# Side-chain swaps in an antibody against a DUF1801 protein

The target is a DUF1801 domain-containing protein from Robiginitomaculaceae, possibly just one domain of it: MVTLSSDISPELASVIKSYPAAAQTYALNIRNLIHDIASEDPKIGQITETLKWGEPAFLTSKPKSGTTLRFDWKESRPDKIGLFVHCNTALIQTFRDMFGSALEFEGNRAIWLDLKAPPPEDILTVCIGKILTYHLNKGSS

The starting binder is an antibody Fv with a heavy chain (HC) and a light chain (LC): VH: DVQLQESGPSLVKPSQTLSLTCSVTGDSVASGIWSWIRKFPGNRLEYMGYVYGEGKTLYNPSLKSRISITRDTSKNQYYLDLNSVTTEDTATYYCANLEEFYWGQGTLVTVSA VL: DIVLTQSPATLSVTPGNSVSLSCRASQSRRVLIHWYQQKSHESPRLLIKYNSFLDSGIPSRFRGRGRGTRFRLSINSVETEDFGMYFCQQAFLSTYTFGGGTKLEIK

The site spans target helices carrying Glu40, Met98, Phe99 and the stretch from Glu121 to Asn137, plus a loop carrying Pro42 and Lys43. Numbering runs sequentially along each chain, and residues without an HC or LC label belong to the target.

Every structure here is computed rather than measured, as is every verdict on whether a swap strengthens, weakens or maintains binding. Each step changes the current lead, initially the starting antibody, and is compared with it.

## Step 1: HC Ile33Gly

HC Ile33, in CDR-H1, rests against Lys43. Swapping it for glycine brings a large predicted loss. Glycine makes no lasting target contact, and although HC Leu58 now meets Pro42, that apparently cannot replace the missing side chain.

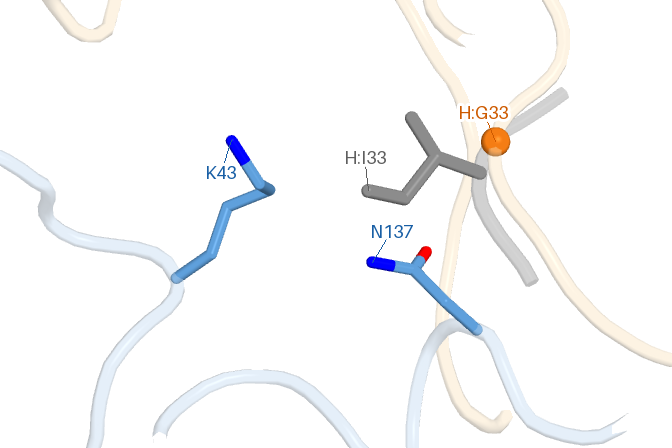
HC Ile33Gly near Lys43 and Asn137, with the old side chain in gray, the new one in orange and target residues in blue. Only one of the repeated predictions is pictured each time, with dashes for its possible hydrogen bonds; the text counts only contacts that most of the models share.

## Step 2: LC Phe53Leu

In CDR-L2, LC Phe53 lies against hydrophobic Phe99 and Ile123. Leucine comes out far behind in the prediction. It trades both partners for Met98, while HC Ser31 picks up Lys138 and LC Leu32 picks up Val126. Hydrophobicity alone seems insufficient here.

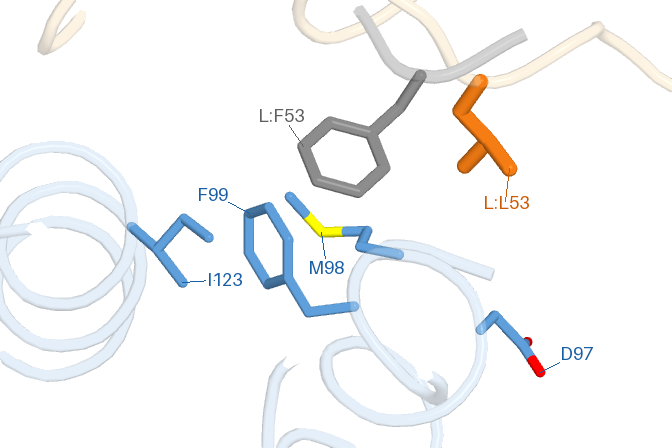
LC Phe53Leu beside Met98, Phe99 and Ile123.

## Step 3: HC Glu99Leu

HC Glu99, in CDR-H3, forms a salt bridge with Lys130. A leucine here is expected to hurt badly, and the complex cannot be modelled reliably. A plausible cause is putting a greasy group where the target offers charged and polar ones.

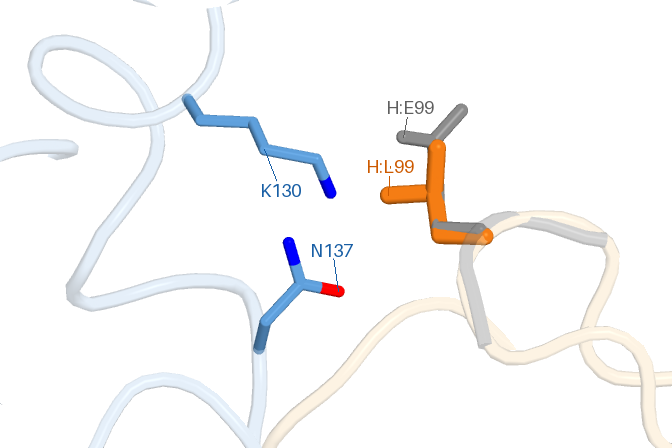
HC Glu99Leu with Lys130 and Asn137.

## Step 4: LC Arg30Tyr

From CDR-L1, LC Arg30 leans on Glu40 and forms salt bridges with both Glu40 and Glu121. The tyrosine variant ranks far lower, with no dependable binding pose. A neutral ring probably cannot stand in for arginine's charged, branching tip between these acids.

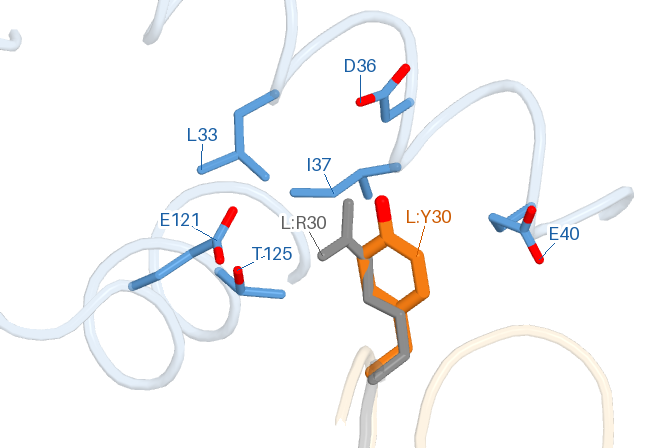
LC Arg30Tyr among Asp36, Glu40 and Glu121.

## Step 5: LC Tyr50Asn

The ring of LC Tyr50, in CDR-L2, covers Met98 and Val126. With asparagine, predicted binding falls sharply and the antibody's placement becomes uncertain. A short, polar amide is likely a poor cover for these nonpolar side chains.

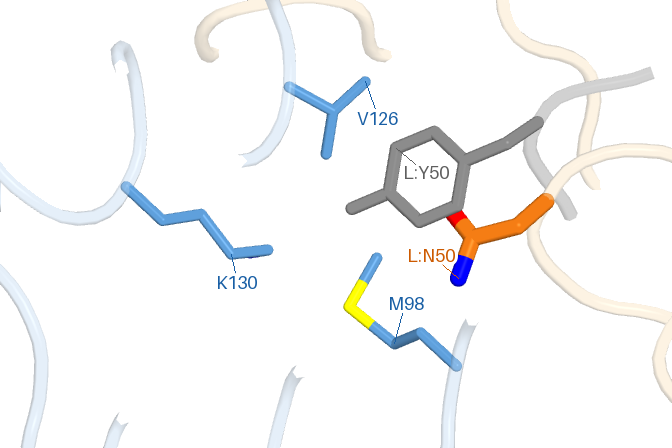
LC Tyr50Asn near Met98, Val126 and Lys130.

## Step 6: LC Phe92His

LC Phe92, in CDR-L3, sits against Thr125. Histidine ranks about level, and the lead is unchanged. The new ring only grazes Glu40, but LC Arg30 takes up Thr125 and LC Leu32 reaches Val126, so neighbors may be compensating.

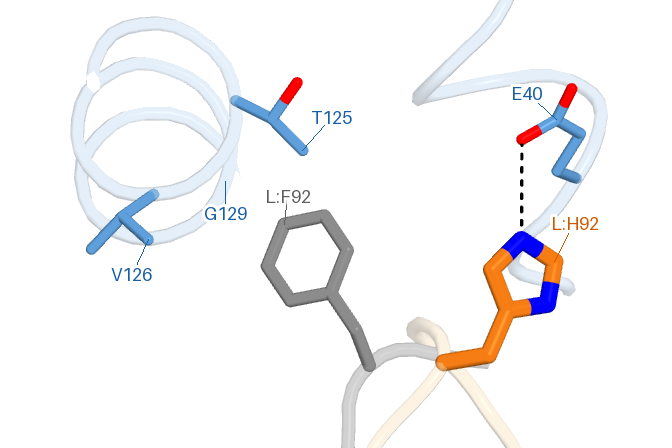
LC Phe92His with Glu40, Thr125 and Val126.

## Step 7: HC Tyr52Leu

HC Tyr52, in CDR-H2, lies along Lys43. The swap to leucine is a predicted loss. Leucine has no stable hold on the target, though HC Ile33 meets Leu136, and HC Ser31 and HC Lys56 hydrogen-bond to the backbone of His135 and Pro42, respectively. A flat ring probably cradles the lysine better.

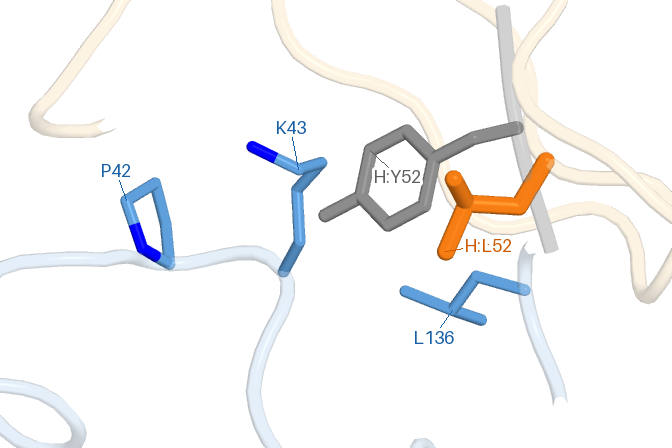
HC Tyr52Leu near Pro42, Lys43 and Leu136.

## Step 8: LC Phe53Trp

LC Phe53, still against Phe99 and Ile123, now becomes tryptophan. This variant ranks much lower. Like leucine, it contacts only Met98, which suggests that a bigger ring is no help if it misses Phe99.

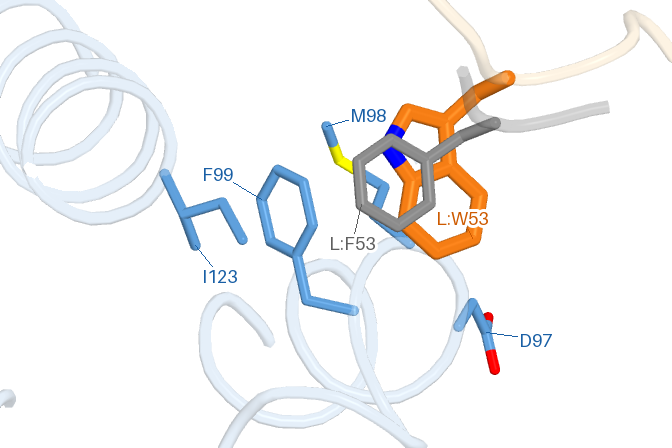
LC Phe53Trp beside Met98, Phe99 and Ile123.

## Step 9: LC Thr95Pro

LC Thr95, in CDR-L3, has no persistent target contact. Proline comes out ahead in the prediction, and this variant becomes the current lead.

Proline also stays off the target. LC Leu32 gains Val126, but it did so in steps 2 and 6 without a predicted gain, so the contacts leave this result unexplained. Proline restricts the backbone and may steady the loop.

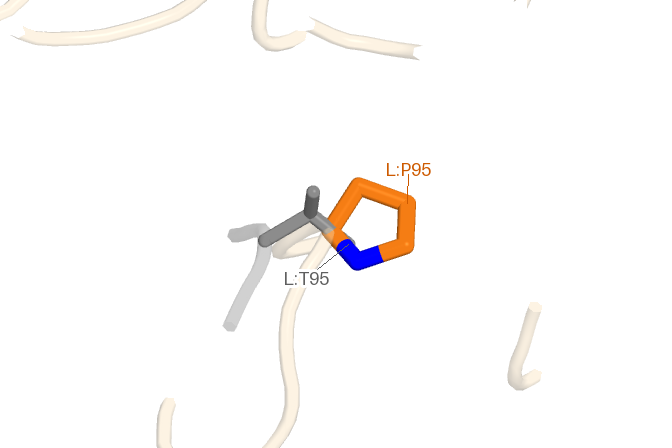
LC Thr95Pro, with no target residue close enough to draw.

## Step 10: LC Phe53Val

In the lead carrying LC Pro95, valine replaces LC Phe53 and its contacts with Phe99 and Ile123. The result is a predicted gain, and the swap is carried forward.

Valine touches both Met98 and Phe99, whereas leucine and tryptophan lost Phe99. Framework residue LC Arg67 also settles against Pro120 and Asp122, forming a salt bridge with the latter. The compact side chain may let the chain approach more closely, though the other two swaps were tried without LC Pro95, so the comparison is imperfect.

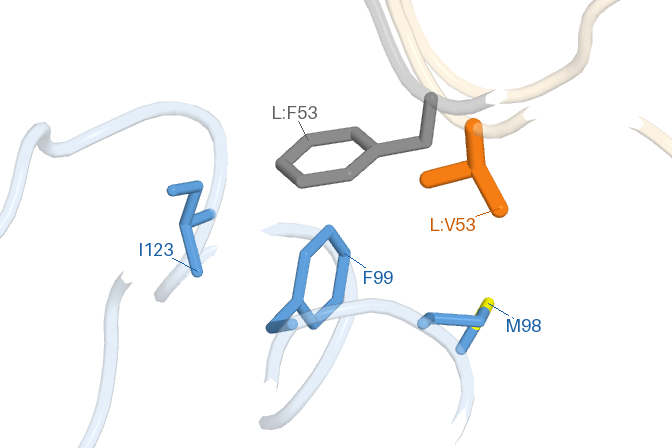
LC Phe53Val beside Met98, Phe99 and Ile123.

## Step 11: LC Leu93His

LC Leu93, in CDR-L3, presses against Glu40. Histidine is expected to hurt considerably. It merely brushes Glu40, while LC Phe92 gains that contact and LC Arg30 meets Thr125. Leucine may fit the glutamate's carbon stem in a way a polar ring cannot.

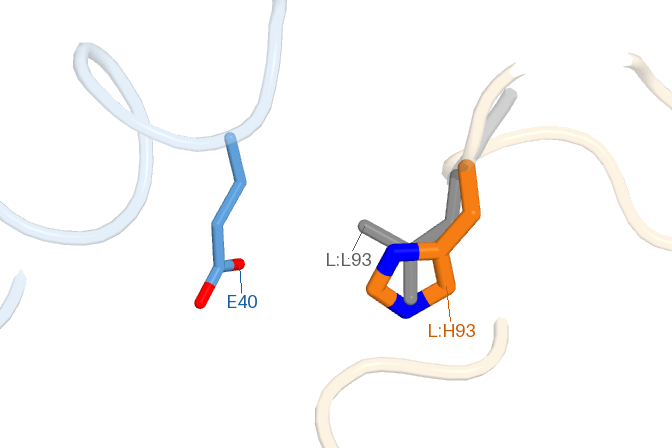
LC Leu93His next to Glu40.

## Step 12: LC Leu54Arg

LC Leu54, in CDR-L2, makes no regular contact with the target. Arginine leaves the prediction essentially unchanged and is not kept. It finds no partner either, which probably explains why the added charge matters so little.

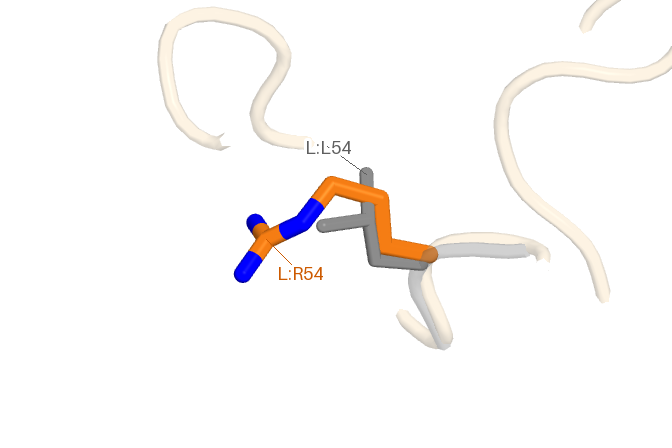
LC Leu54Arg, with no target residue within drawing range.

## Step 13: LC Arg30Lys

In the current lead, LC Arg30 rests on Glu40 and forms salt bridges with Asp36, Glu40 and Glu121. Lysine ranks far lower and yields no trustworthy pose. Since it keeps the positive charge, the likely requirement is arginine's broad guanidinium group, which can hydrogen-bond to several acids at once.

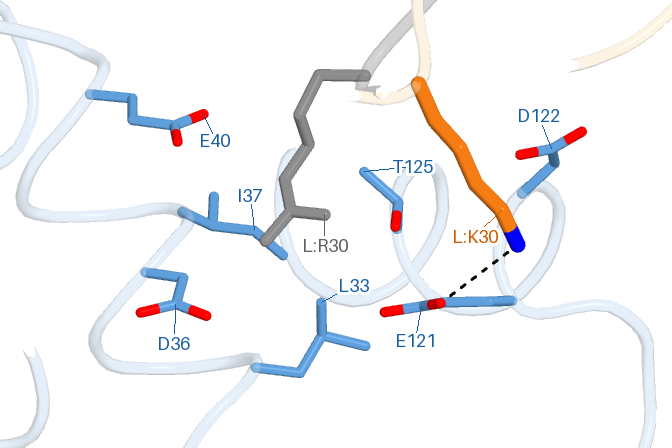
LC Arg30Lys among Asp36, Glu40 and Glu121.

## Step 14: LC Leu93Asp

Aspartate takes the place of LC Leu93 against Glu40. The predicted loss is large, and the binding arrangement is left in doubt. The swap shortens the nonpolar surface and puts an acid beside an acid, which probably adds repulsion.

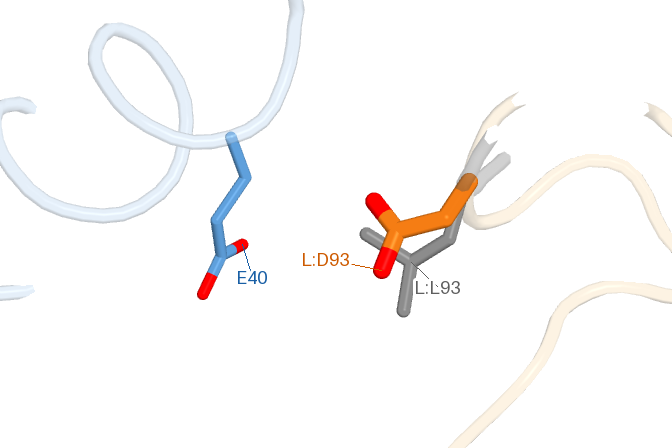
LC Leu93Asp near Glu40, overlaid on the earlier design's pose.

## Step 15: LC Arg29Thr

LC Arg29, in CDR-L1, makes its own salt bridge with Glu40. Threonine falls far behind in the prediction, with no reliable placement on the target. Short and neutral, it presumably cannot replace that charge pair.

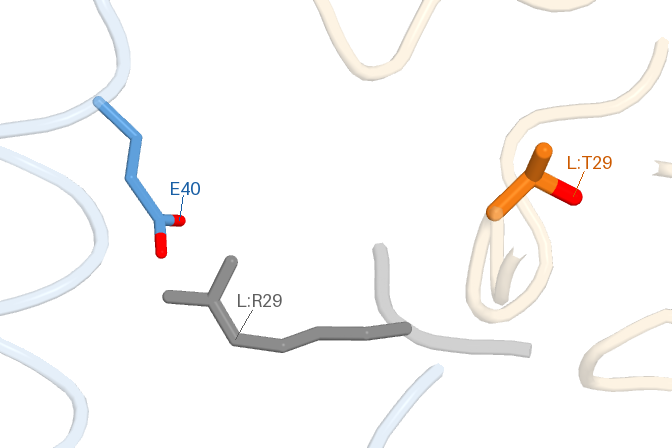
LC Arg29Thr near Glu40, overlaid on the earlier design's pose.

## Step 16: HC Ile33Trp

HC Ile33, resting on Lys43, is swapped for tryptophan. Predicted binding drops steeply, and no convincing pose emerges. Together with the glycine result, this suggests a space that needs filling but cannot take a bulky double ring.

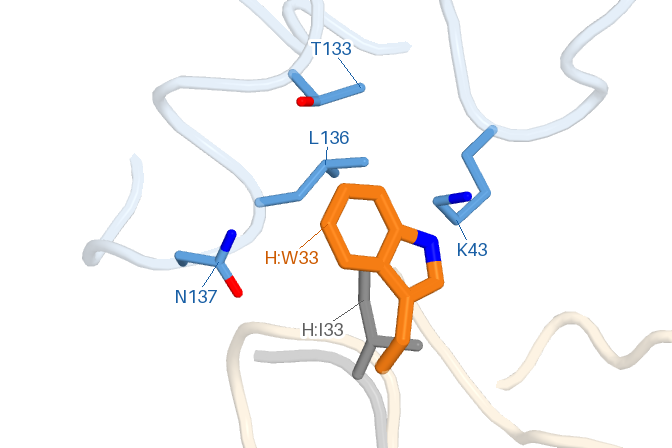
HC Ile33Trp near Lys43, Leu136 and Asn137, overlaid on the earlier design's pose.

## Step 17: LC Leu93Val

Valine replaces LC Leu93 at its contact with Glu40. This variant ranks much lower. Valine is hydrophobic but one carbon shorter, and it keeps no steady contact. With histidine and aspartate also behind, the position seems to need both leucine's reach and its nonpolar tip.

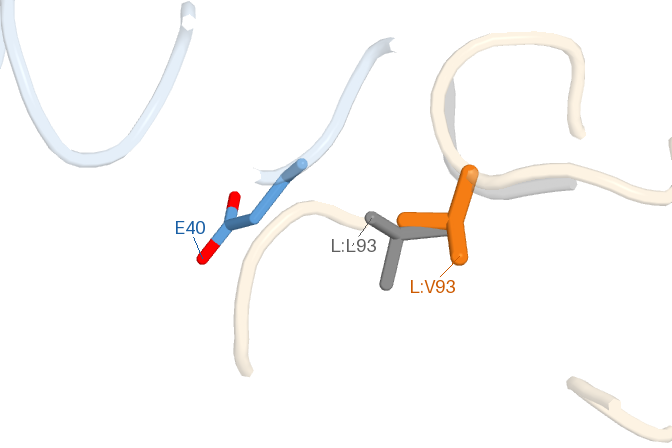
LC Leu93Val next to Glu40.

## The best design

The best design carries LC Thr95Pro and LC Phe53Val. It comes out far ahead of the start in the prediction, and its interface is modelled with confidence.

Its sequence is: VH: DVQLQESGPSLVKPSQTLSLTCSVTGDSVASGIWSWIRKFPGNRLEYMGYVYGEGKTLYNPSLKSRISITRDTSKNQYYLDLNSVTTEDTATYYCANLEEFYWGQGTLVTVSA VL: DIVLTQSPATLSVTPGNSVSLSCRASQSRRVLIHWYQQKSHESPRLLIKYNSVLDSGIPSRFRGRGRGTRFRLSINSVETEDFGMYFCQQAFLSPYTFGGGTKLEIK

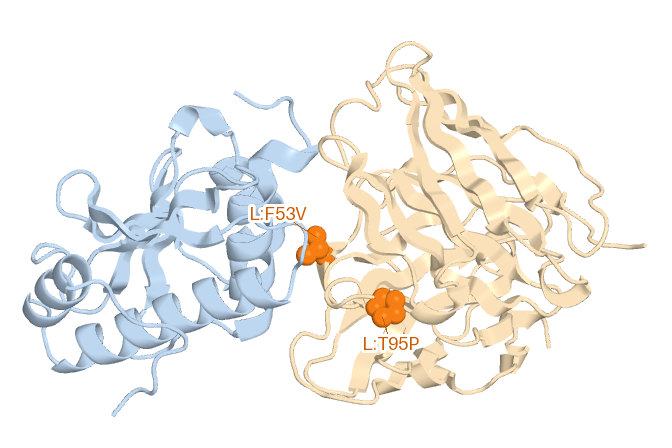
The final complex, with the target in pale blue, the antibody in pale orange and the changed side chains as orange spheres.

## What this target wants

At the acidic patch of Asp36, Glu40 and Glu121, the predictions favor arginine at LC 30, where even lysine falls short, and another at LC 29. Beside them, LC 93 does best with leucine against Glu40, rather than anything shorter, polar or acidic.

Over Met98, Phe99 and Val126, they favor tyrosine at LC 50, which in the final model also hydrogen-bonds to Lys130, and compact valine at LC 53, where leucine and tryptophan are best avoided. Nearby Asp122 pairs with LC Arg67 and LC Asn51, though neither was varied.

Around Lys43, the preferred side chains are a mid-sized hydrophobe at HC 33, neither glycine nor tryptophan, and an aromatic ring at HC 52. HC 99 favors glutamate over leucine, although in the final model it rests against Asn137, so its original salt bridge may not be the whole reason.

LC 92 tolerates histidine and LC 54 tolerates arginine, with no predicted benefit. At LC 95, the predictions favor proline even without a target contact, possibly because it shapes the loop that presents LC Phe92 and LC Leu93.